The target is a PilT protein domain protein from Rhodopseudomonas: MTTFVDTNIIGYLIDPEEEMHDWAKRAVEERRQHGPLVICDIVYSEFSVTMSDVRETNEIVTELALERLPFSDEVLFRAGQAFKAYKRRGGTKTNVLADHLIGAQAEVEGAPLLTNNARDYRSSFPNVTIIAPPPKQATA

The starting binder is a nanobody: QVQLVESGGALVQPGGSLRLSCAASGFTKGLGYPRWYRQAPGKEREWVAGMVAALDTTSYEDSVKGRFTISRDDARNTVYLQMNSLKPEDTAVYYCNVRQRNEYWGQGTQVTVSS

A model of the two together, with the target as the first chain:
């Protein structure tokens, strides 16, 4: 079963000083037993901000054993509809968000999404299975 | 302060071997994504080898596969590049790089392979 990976997971995995490093390592190890880990083009682009060139970026994608899946027209249309609904709920952004594309692909492919932030996806994609760290909660 | 210091560069004959070291300081939980790069005269800097510590995986540029080995010593916070079967085209300045939240570079060590 495919698992889609959000940009921040990659950063957590490669930096042992990140608070979420150990969680990300365990989550990636567990999901890899069930199938491939996949990133979309937006995740590649966001991750590439810290890279020196395309060759370096492609090598870390390969070393992390991440597969790529391009956006289909169905995903692109669904992301646009997610943005439309976001604006109807009072959203203040003026463009389709990276999260709309990422969430739309996970929904269309019927696959879980590994992310550090479930809140970004719940309103627009309530039926996508989210794998995220448990929040630190105080019960009053 | 974060610092990377390469050593071990030398003049060697073709077919020889060298071991480069990169001593790292200022990293409290080890080196997550250490890499080696090289830059030959008149060429762009190119990636040579990398390691993802969390996955215990390594990768190599095609022309060095089977000849070069990246490794680490966590106790010394040091990354190594073992270079075997050296060729004149391996002549370059070799740079240690660590990428985590920030990117850090050493100053480089010169490797010259000459007959």
């Amino acid at each position: 079963m495919t698992t889609f990976v959000d940009t921040n997971i990659i950063g957590y995995l490669i930096d042992p000083e990140e608070e979420m490093h150990d969680w990300a390592k365990r989550a990636v190890e567990e999901r890899r037993q069930h199938g491939p880990l996949v990133i979309c083009d937006i995740v590649y682009s966001e991750f590439s901000v810290t890279m020196s060139d395309v060759r370096e970026t492609n090598e870390i994608v390969t070393e992390l054993a991440l597969e790529r899946l391009p956006f289909s027209d169905e995903v692109l249309f669904r992301a646009g509809q997610a943005f439309k609904a976001y604006k109807r709920r009072g959203g203040t952004k003026t463009n389709v968000l990276a999260d709309h594309l990422i969430g739309a692909q996970a929904e269309v492919e019927g696959a879980p999404l590994l992310t550090n932030n479930a809140r970004d996806y719940r309103s627009s994609f309530p039926n996508v299975t989210i794998i995220a760290p448990p929040p630190k909660q105080a019960t009053a | 302060q974060v610092q990377l210091v390469e050593s071990g560069g030398a003049l060697v004959q073709p077919g020889g071997s060298l071991r480069l070291s990169c001593a790292a300081s200022g990293f409290t939980k080890g080196l997550g994504y250490p890499r080696w790069y090289r830059q030959a005269p008149g060429k762009e800097r190119e990636w040579v080898a990398g390691m993802v510590a969390a996955l215990d995986t390594t990768s190599y540029e095609d022309s060095v596969k089977g000849r070069f080995t990246i490794s680490r010593d966590d106790a010394r916070n040091t990354v190594y590049l073992q270079m075997n079967s050296l060729k004149p085209e391996d002549t370059a300045v070799y740079y240690c790089n660590v990428r985590q939240r920030n990117e850090y570079w050493g100053q480089g060590t010169q490797v010259t392979v000459s007959s």

The site is mostly helical and rich in acidic residues. Hydrophobic target residues Leu13, Ile14, Val28, Ile60 and Leu64 lie near Glu56, Glu59 and Glu63, while loops contribute Asp15 through Glu18, Met51 and Ser52. Numbering is sequential along each chain, with no antibody scheme. All structures and outcomes here are computed predictions for the interface, not measurements.

The first design, V52A+T58Y, changes CDR2, where Val52 rests against target Glu63 and Leu64, and Thr58 only grazes Glu63. Predicted binding is reduced, and the starting design stays. No reliable pose emerges, so lost valine packing is only a possible cause, inseparable from the added tyrosine.

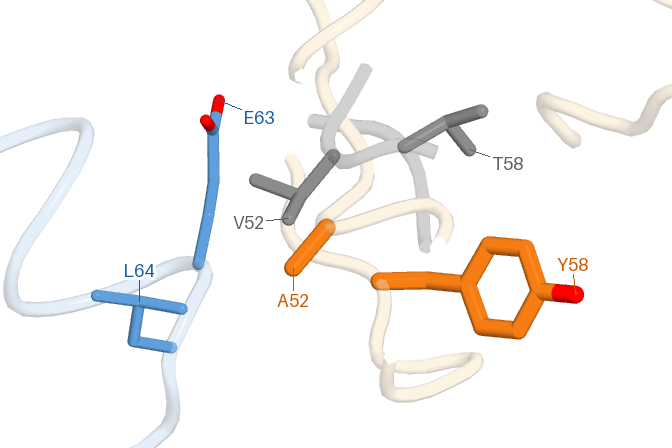
V52A+T58Y near target Glu63 and Leu64, with old side chains gray, new ones orange and target residues blue. These views use one predicted model apiece and draw its polar contacts as dashes; the text goes by what most predictions agree on, which may be fewer bonds.

E103S replaces a CDR3 glutamate that sits close to target Glu56. The modelled interface improves, and this becomes the best design so far. Ser103 makes no lasting target contact, so the gain probably comes from relieving repulsion between negative charges. Elsewhere, binder Lys29 gains a backbone hydrogen bond to target Glu17 and binder Arg35 meets target Ile60, while binder Ser59 loses its packing.

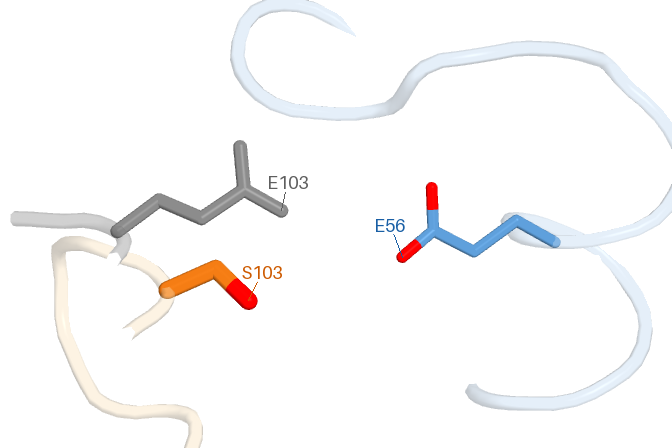
E103S beside target Glu56.

K29F alters a CDR1 lysine that lies against target Pro16 and Glu17 and makes that backbone hydrogen bond. The predicted effect is strongly negative, so lysine stays. Phe29 retains only the packing against Glu17, suggesting that a rigid ring fits poorly along this loop.

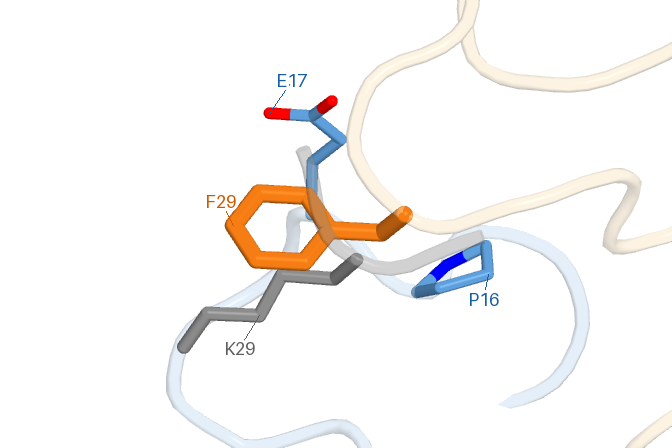
K29F beside target Pro16 and Glu17.

F27I+R99Y spans CDR1 and CDR3. Phe27 just brushes target Glu17, whereas Arg99 hydrogen-bonds to target Thr50, contacts Met51 and forms a salt bridge with Glu56. The design comes out behind in the prediction and is dropped. Ile27 has no steady partner, and Tyr99 packs against target Ile14, Thr50 and Met51, still hydrogen-bonding to Thr50. Binder Arg35 and Trp47 also lose contacts. Added packing may not repay the lost charge pairing, though neither substitution is tested alone.

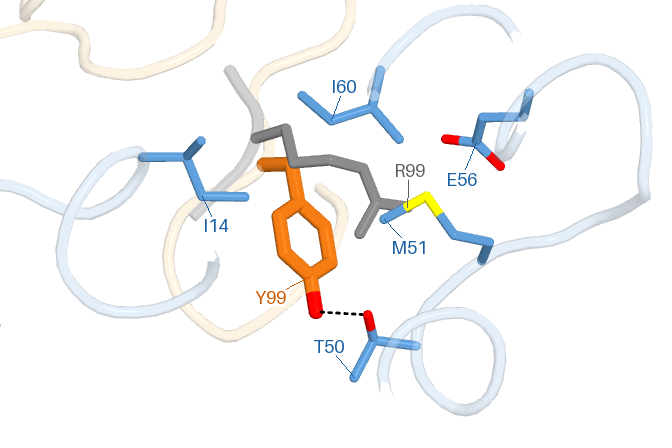
R99Y among target Ile14, Thr50, Met51 and Glu56.

In T28G+Q100E, the residues replaced are CDR1 Thr28, hydrogen-bonded to target Glu17, and CDR3 Gln100, which touches and hydrogen-bonds to target Asp15. The pair is predicted to diminish binding and is not kept. Gly28 preserves only the backbone bond, and Glu100 puts a negative charge beside Asp15. Repulsion in place of a hydrogen bond is a plausible cost, but the glycine may contribute.

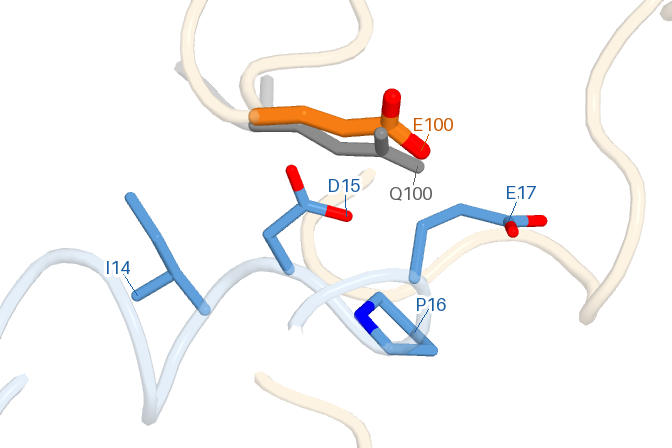
Q100E beside target Ile14, Asp15, Pro16 and Glu17.

Q100Y changes the same glutamine, the partner of target Asp15, on its own. The modelled interface deteriorates sharply, and glutamine stays. The pose shifts, with Tyr100 lying against target Gly11, Ile14, Phe47 and Met51 and hydrogen-bonding to Phe47 and Thr50. Binder Tyr33 leaves target Glu63 for Glu56. The ring's new contacts seem to come at the expense of the wider fit.

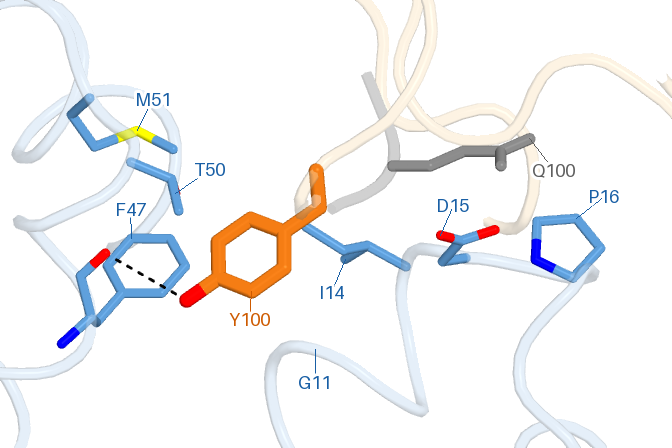
Q100Y with target Gly11, Ile14, Asp15, Phe47, Thr50 and Met51.

G30S+Y33P falls within CDR1. Gly30 skims target Pro16, while Tyr33 contacts target Ile14, Ile60 and Glu63, hydrogen-bonding to the last. Predicted binding is greatly reduced, and the design is discarded. The binder cannot be placed with confidence. Proline removes the ring and restricts the backbone, and serine sacrifices glycine's flexibility, so either could be responsible.

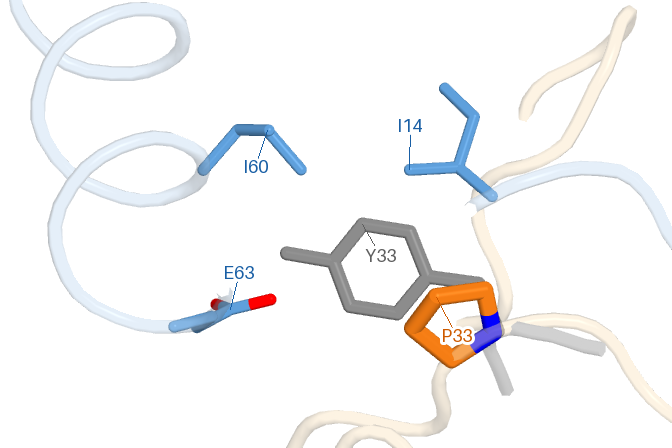
Y33P near target Ile14, Ile60 and Glu63.

T28K+Y33F replaces the threonine bonded to target Glu17 and removes the hydroxyl from the tyrosine bonded to target Glu63. This design comes out ahead in the prediction, and both substitutions join E103S. Lys28 keeps the backbone bond and now packs against Glu17. Phe33 loses its hydrogen bond but covers target Ile14, Ile60, Glu63 and also Leu64. A less polar ring may suit this patch, and lysine may suit the acidic loop, but the credit cannot be divided.

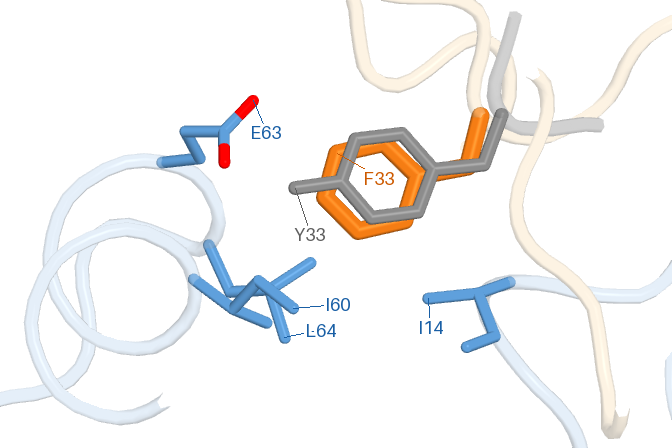
Y33F among target Ile14, Ile60, Glu63 and Leu64.

F33D+S59G exchanges that ring, with its contacts across the patch, along with CDR2 Ser59, which scarcely reaches target Glu63. The predicted effect is heavily negative, and neither substitution is kept. No dependable pose is found. Aspartate would put a negative charge among hydrophobic residues and beside Glu63, making it the likelier, though unproven, cause.

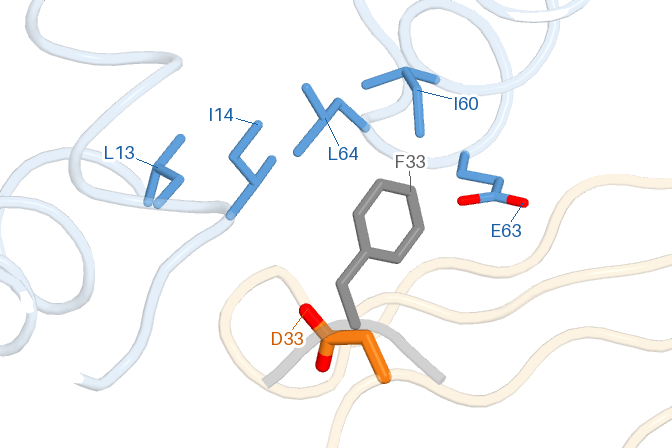
F33D among target Leu13, Ile14, Ile60, Glu63 and Leu64.

R35N shortens a CDR1 arginine that leans on target Ile60 and Glu63 and forms a salt bridge with the latter. It is predicted to diminish binding severely, so arginine stays. The model settles on no trustworthy pose. Asparagine probably lacks both the reach and the charge to engage this acidic helix.

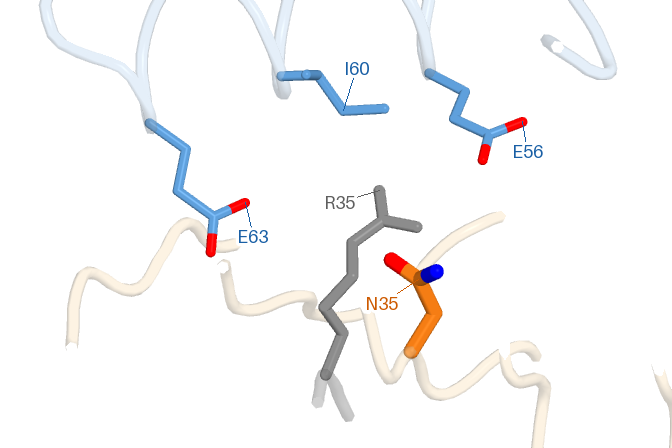
R35N near target Glu56, Ile60 and Glu63.

K29T+L55F changes Lys29, still against target Pro16 and Glu17, and CDR2 Leu55, which contacts target Leu13, Val28 and Arg32 and makes a backbone hydrogen bond to Arg32. Predicted binding is improved, making this the best design so far. Thr29 only skirts the loop, while Phe55 spreads over target Leu13, Lys25, Val28 and Glu29. Packing against target Asp15 passes from binder Gln100 to Arg101. The larger ring plausibly covers the helical surface better, although its effect is not separated from the threonine's.

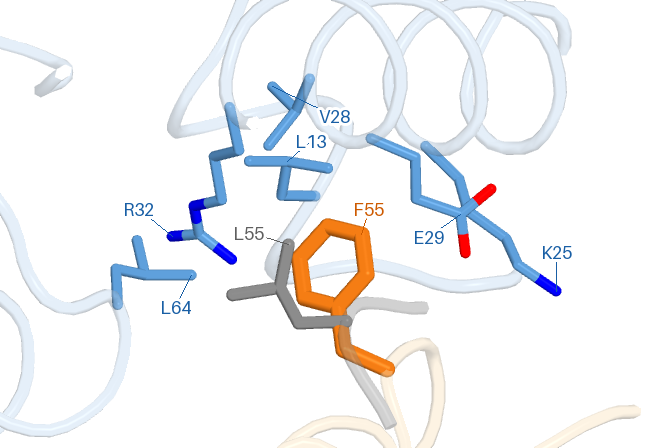
L55F with target Leu13, Lys25, Val28, Glu29 and Arg32.

G30R+G50D adds side chains at CDR1 Gly30 and CDR2 Gly50, which lightly touch target Pro16 and Glu63, respectively. The design falls far behind in the prediction and is set aside. Arg30 packs against Pro16, Asp50 presses its negative charge close to Glu63, and binder Phe33 loses target Ile14 and Leu64. Repulsion and disturbed ring packing may explain the result, with either substitution potentially involved.

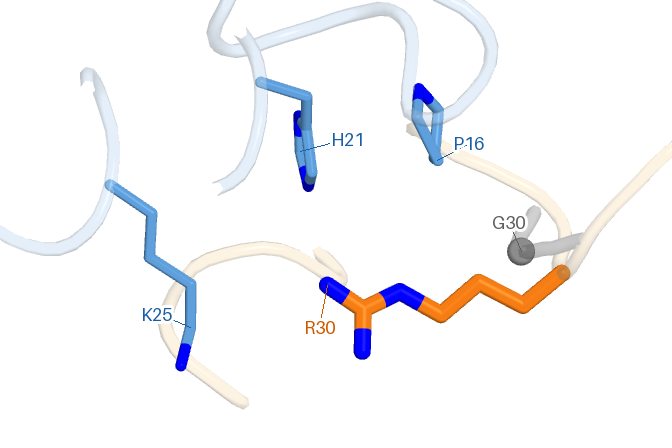
G30R near target Pro16, His21 and Lys25.

R35N is next applied to the updated best design so far, where Arg35 forms salt bridges with target Glu56 and Glu63. The modelled interface deteriorates markedly, and arginine is retained. Again no reliable pose results, which supports a need for a long, positive side chain in both backgrounds.

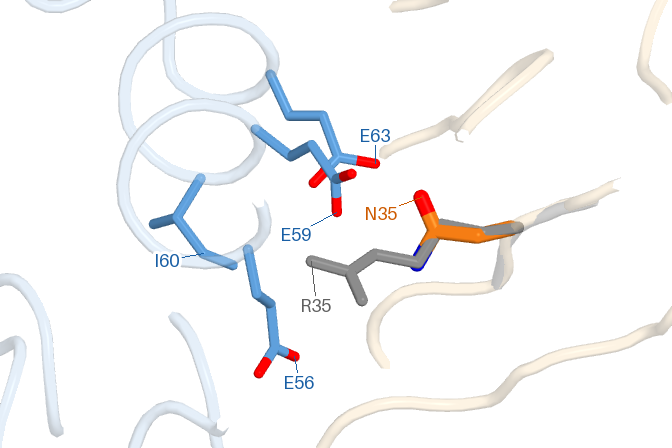
R35N laid onto the earlier design's pose, with target Glu56, Glu59, Ile60 and Glu63.

R101K+N102G alters neighbours in CDR3. Arg101 forms salt bridges with target Asp15 and Glu18, while Asn102 has no consistent target contact. Predicted binding is much reduced, and the pair is dropped. Lys101 merely grazes target Ile14 and Asp15, and Gly102 finds no partner. Lysine may not reproduce arginine's geometry, or glycine may unsettle the loop.

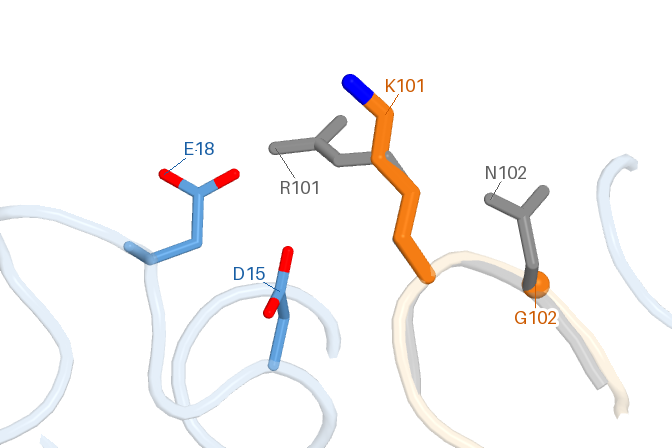
R101K+N102G near target Asp15 and Glu18.

N102G alone replaces the asparagine that lacks a steady target contact, leaving Arg101 in place. The predicted effect is strongly negative, so asparagine stays. Gly102 makes no steady contact either, so the contacts do not explain the result. Asn102 may support the shape of CDR3, and the preceding loss cannot be assigned to R101K.

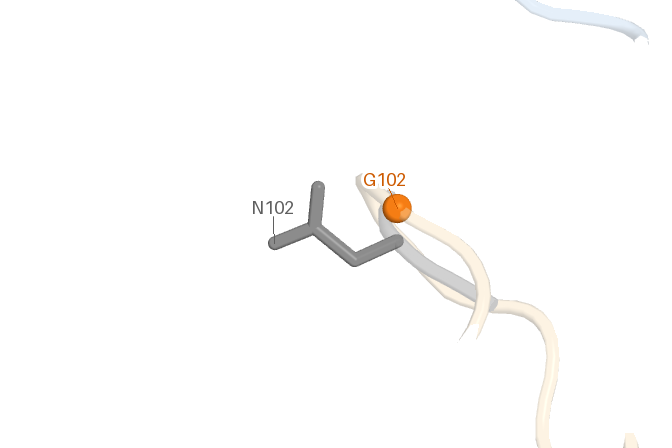
N102G, with no target residue close enough to be drawn.

The best design overall carries T28K+K29T+Y33F+L55F+E103S. It comes out far ahead of the start in the prediction, with a confidently modelled interface.

Its sequence is: QVQLVESGGALVQPGGSLRLSCAASGFKTGLGFPRWYRQAPGKEREWVAGMVAAFDTTSYEDSVKGRFTISRDDARNTVYLQMNSLKPEDTAVYYCNVRQRNSYWGQGTQVTVSS

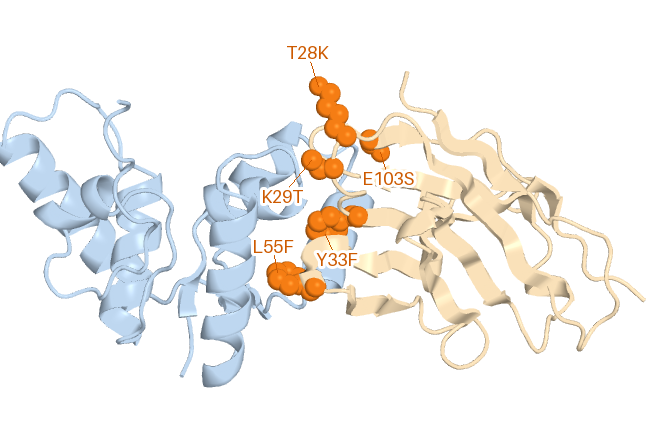
The final complex, with the target pale blue, the binder pale orange and side chains that differ from the start as orange spheres.

Against this target, the predictions favor hydrophobic packing flanked by positive charge. Binder Phe33 covers target Ile14, Ile60 and Leu64, binder Val52 also meets Leu64, and binder Phe55 covers target Leu13 and Val28, although each phenylalanine arrives with a second substitution. Long, positive side chains suit the acidic surroundings: binder Arg35, the best supported, pairs with target Glu56 and Glu63, Arg99 with target Glu56, and Arg101 with target Asp15 and Glu18. In the framework, Tyr37 and Trp47 contact target Glu59 and Glu44 pairs with target Arg55, all untested by substitution.

The predictions also favor keeping binder Gln100 and Asn102, with a small, neutral residue at 103. They disfavor phenylalanine at 29, tyrosine at 100, asparagine at 35 and glycine at 102. Acidic side chains facing the target's own acids are expected to weaken binding, as seen directly at binder position 103 and suggested by paired substitutions at 33, 50 and 100.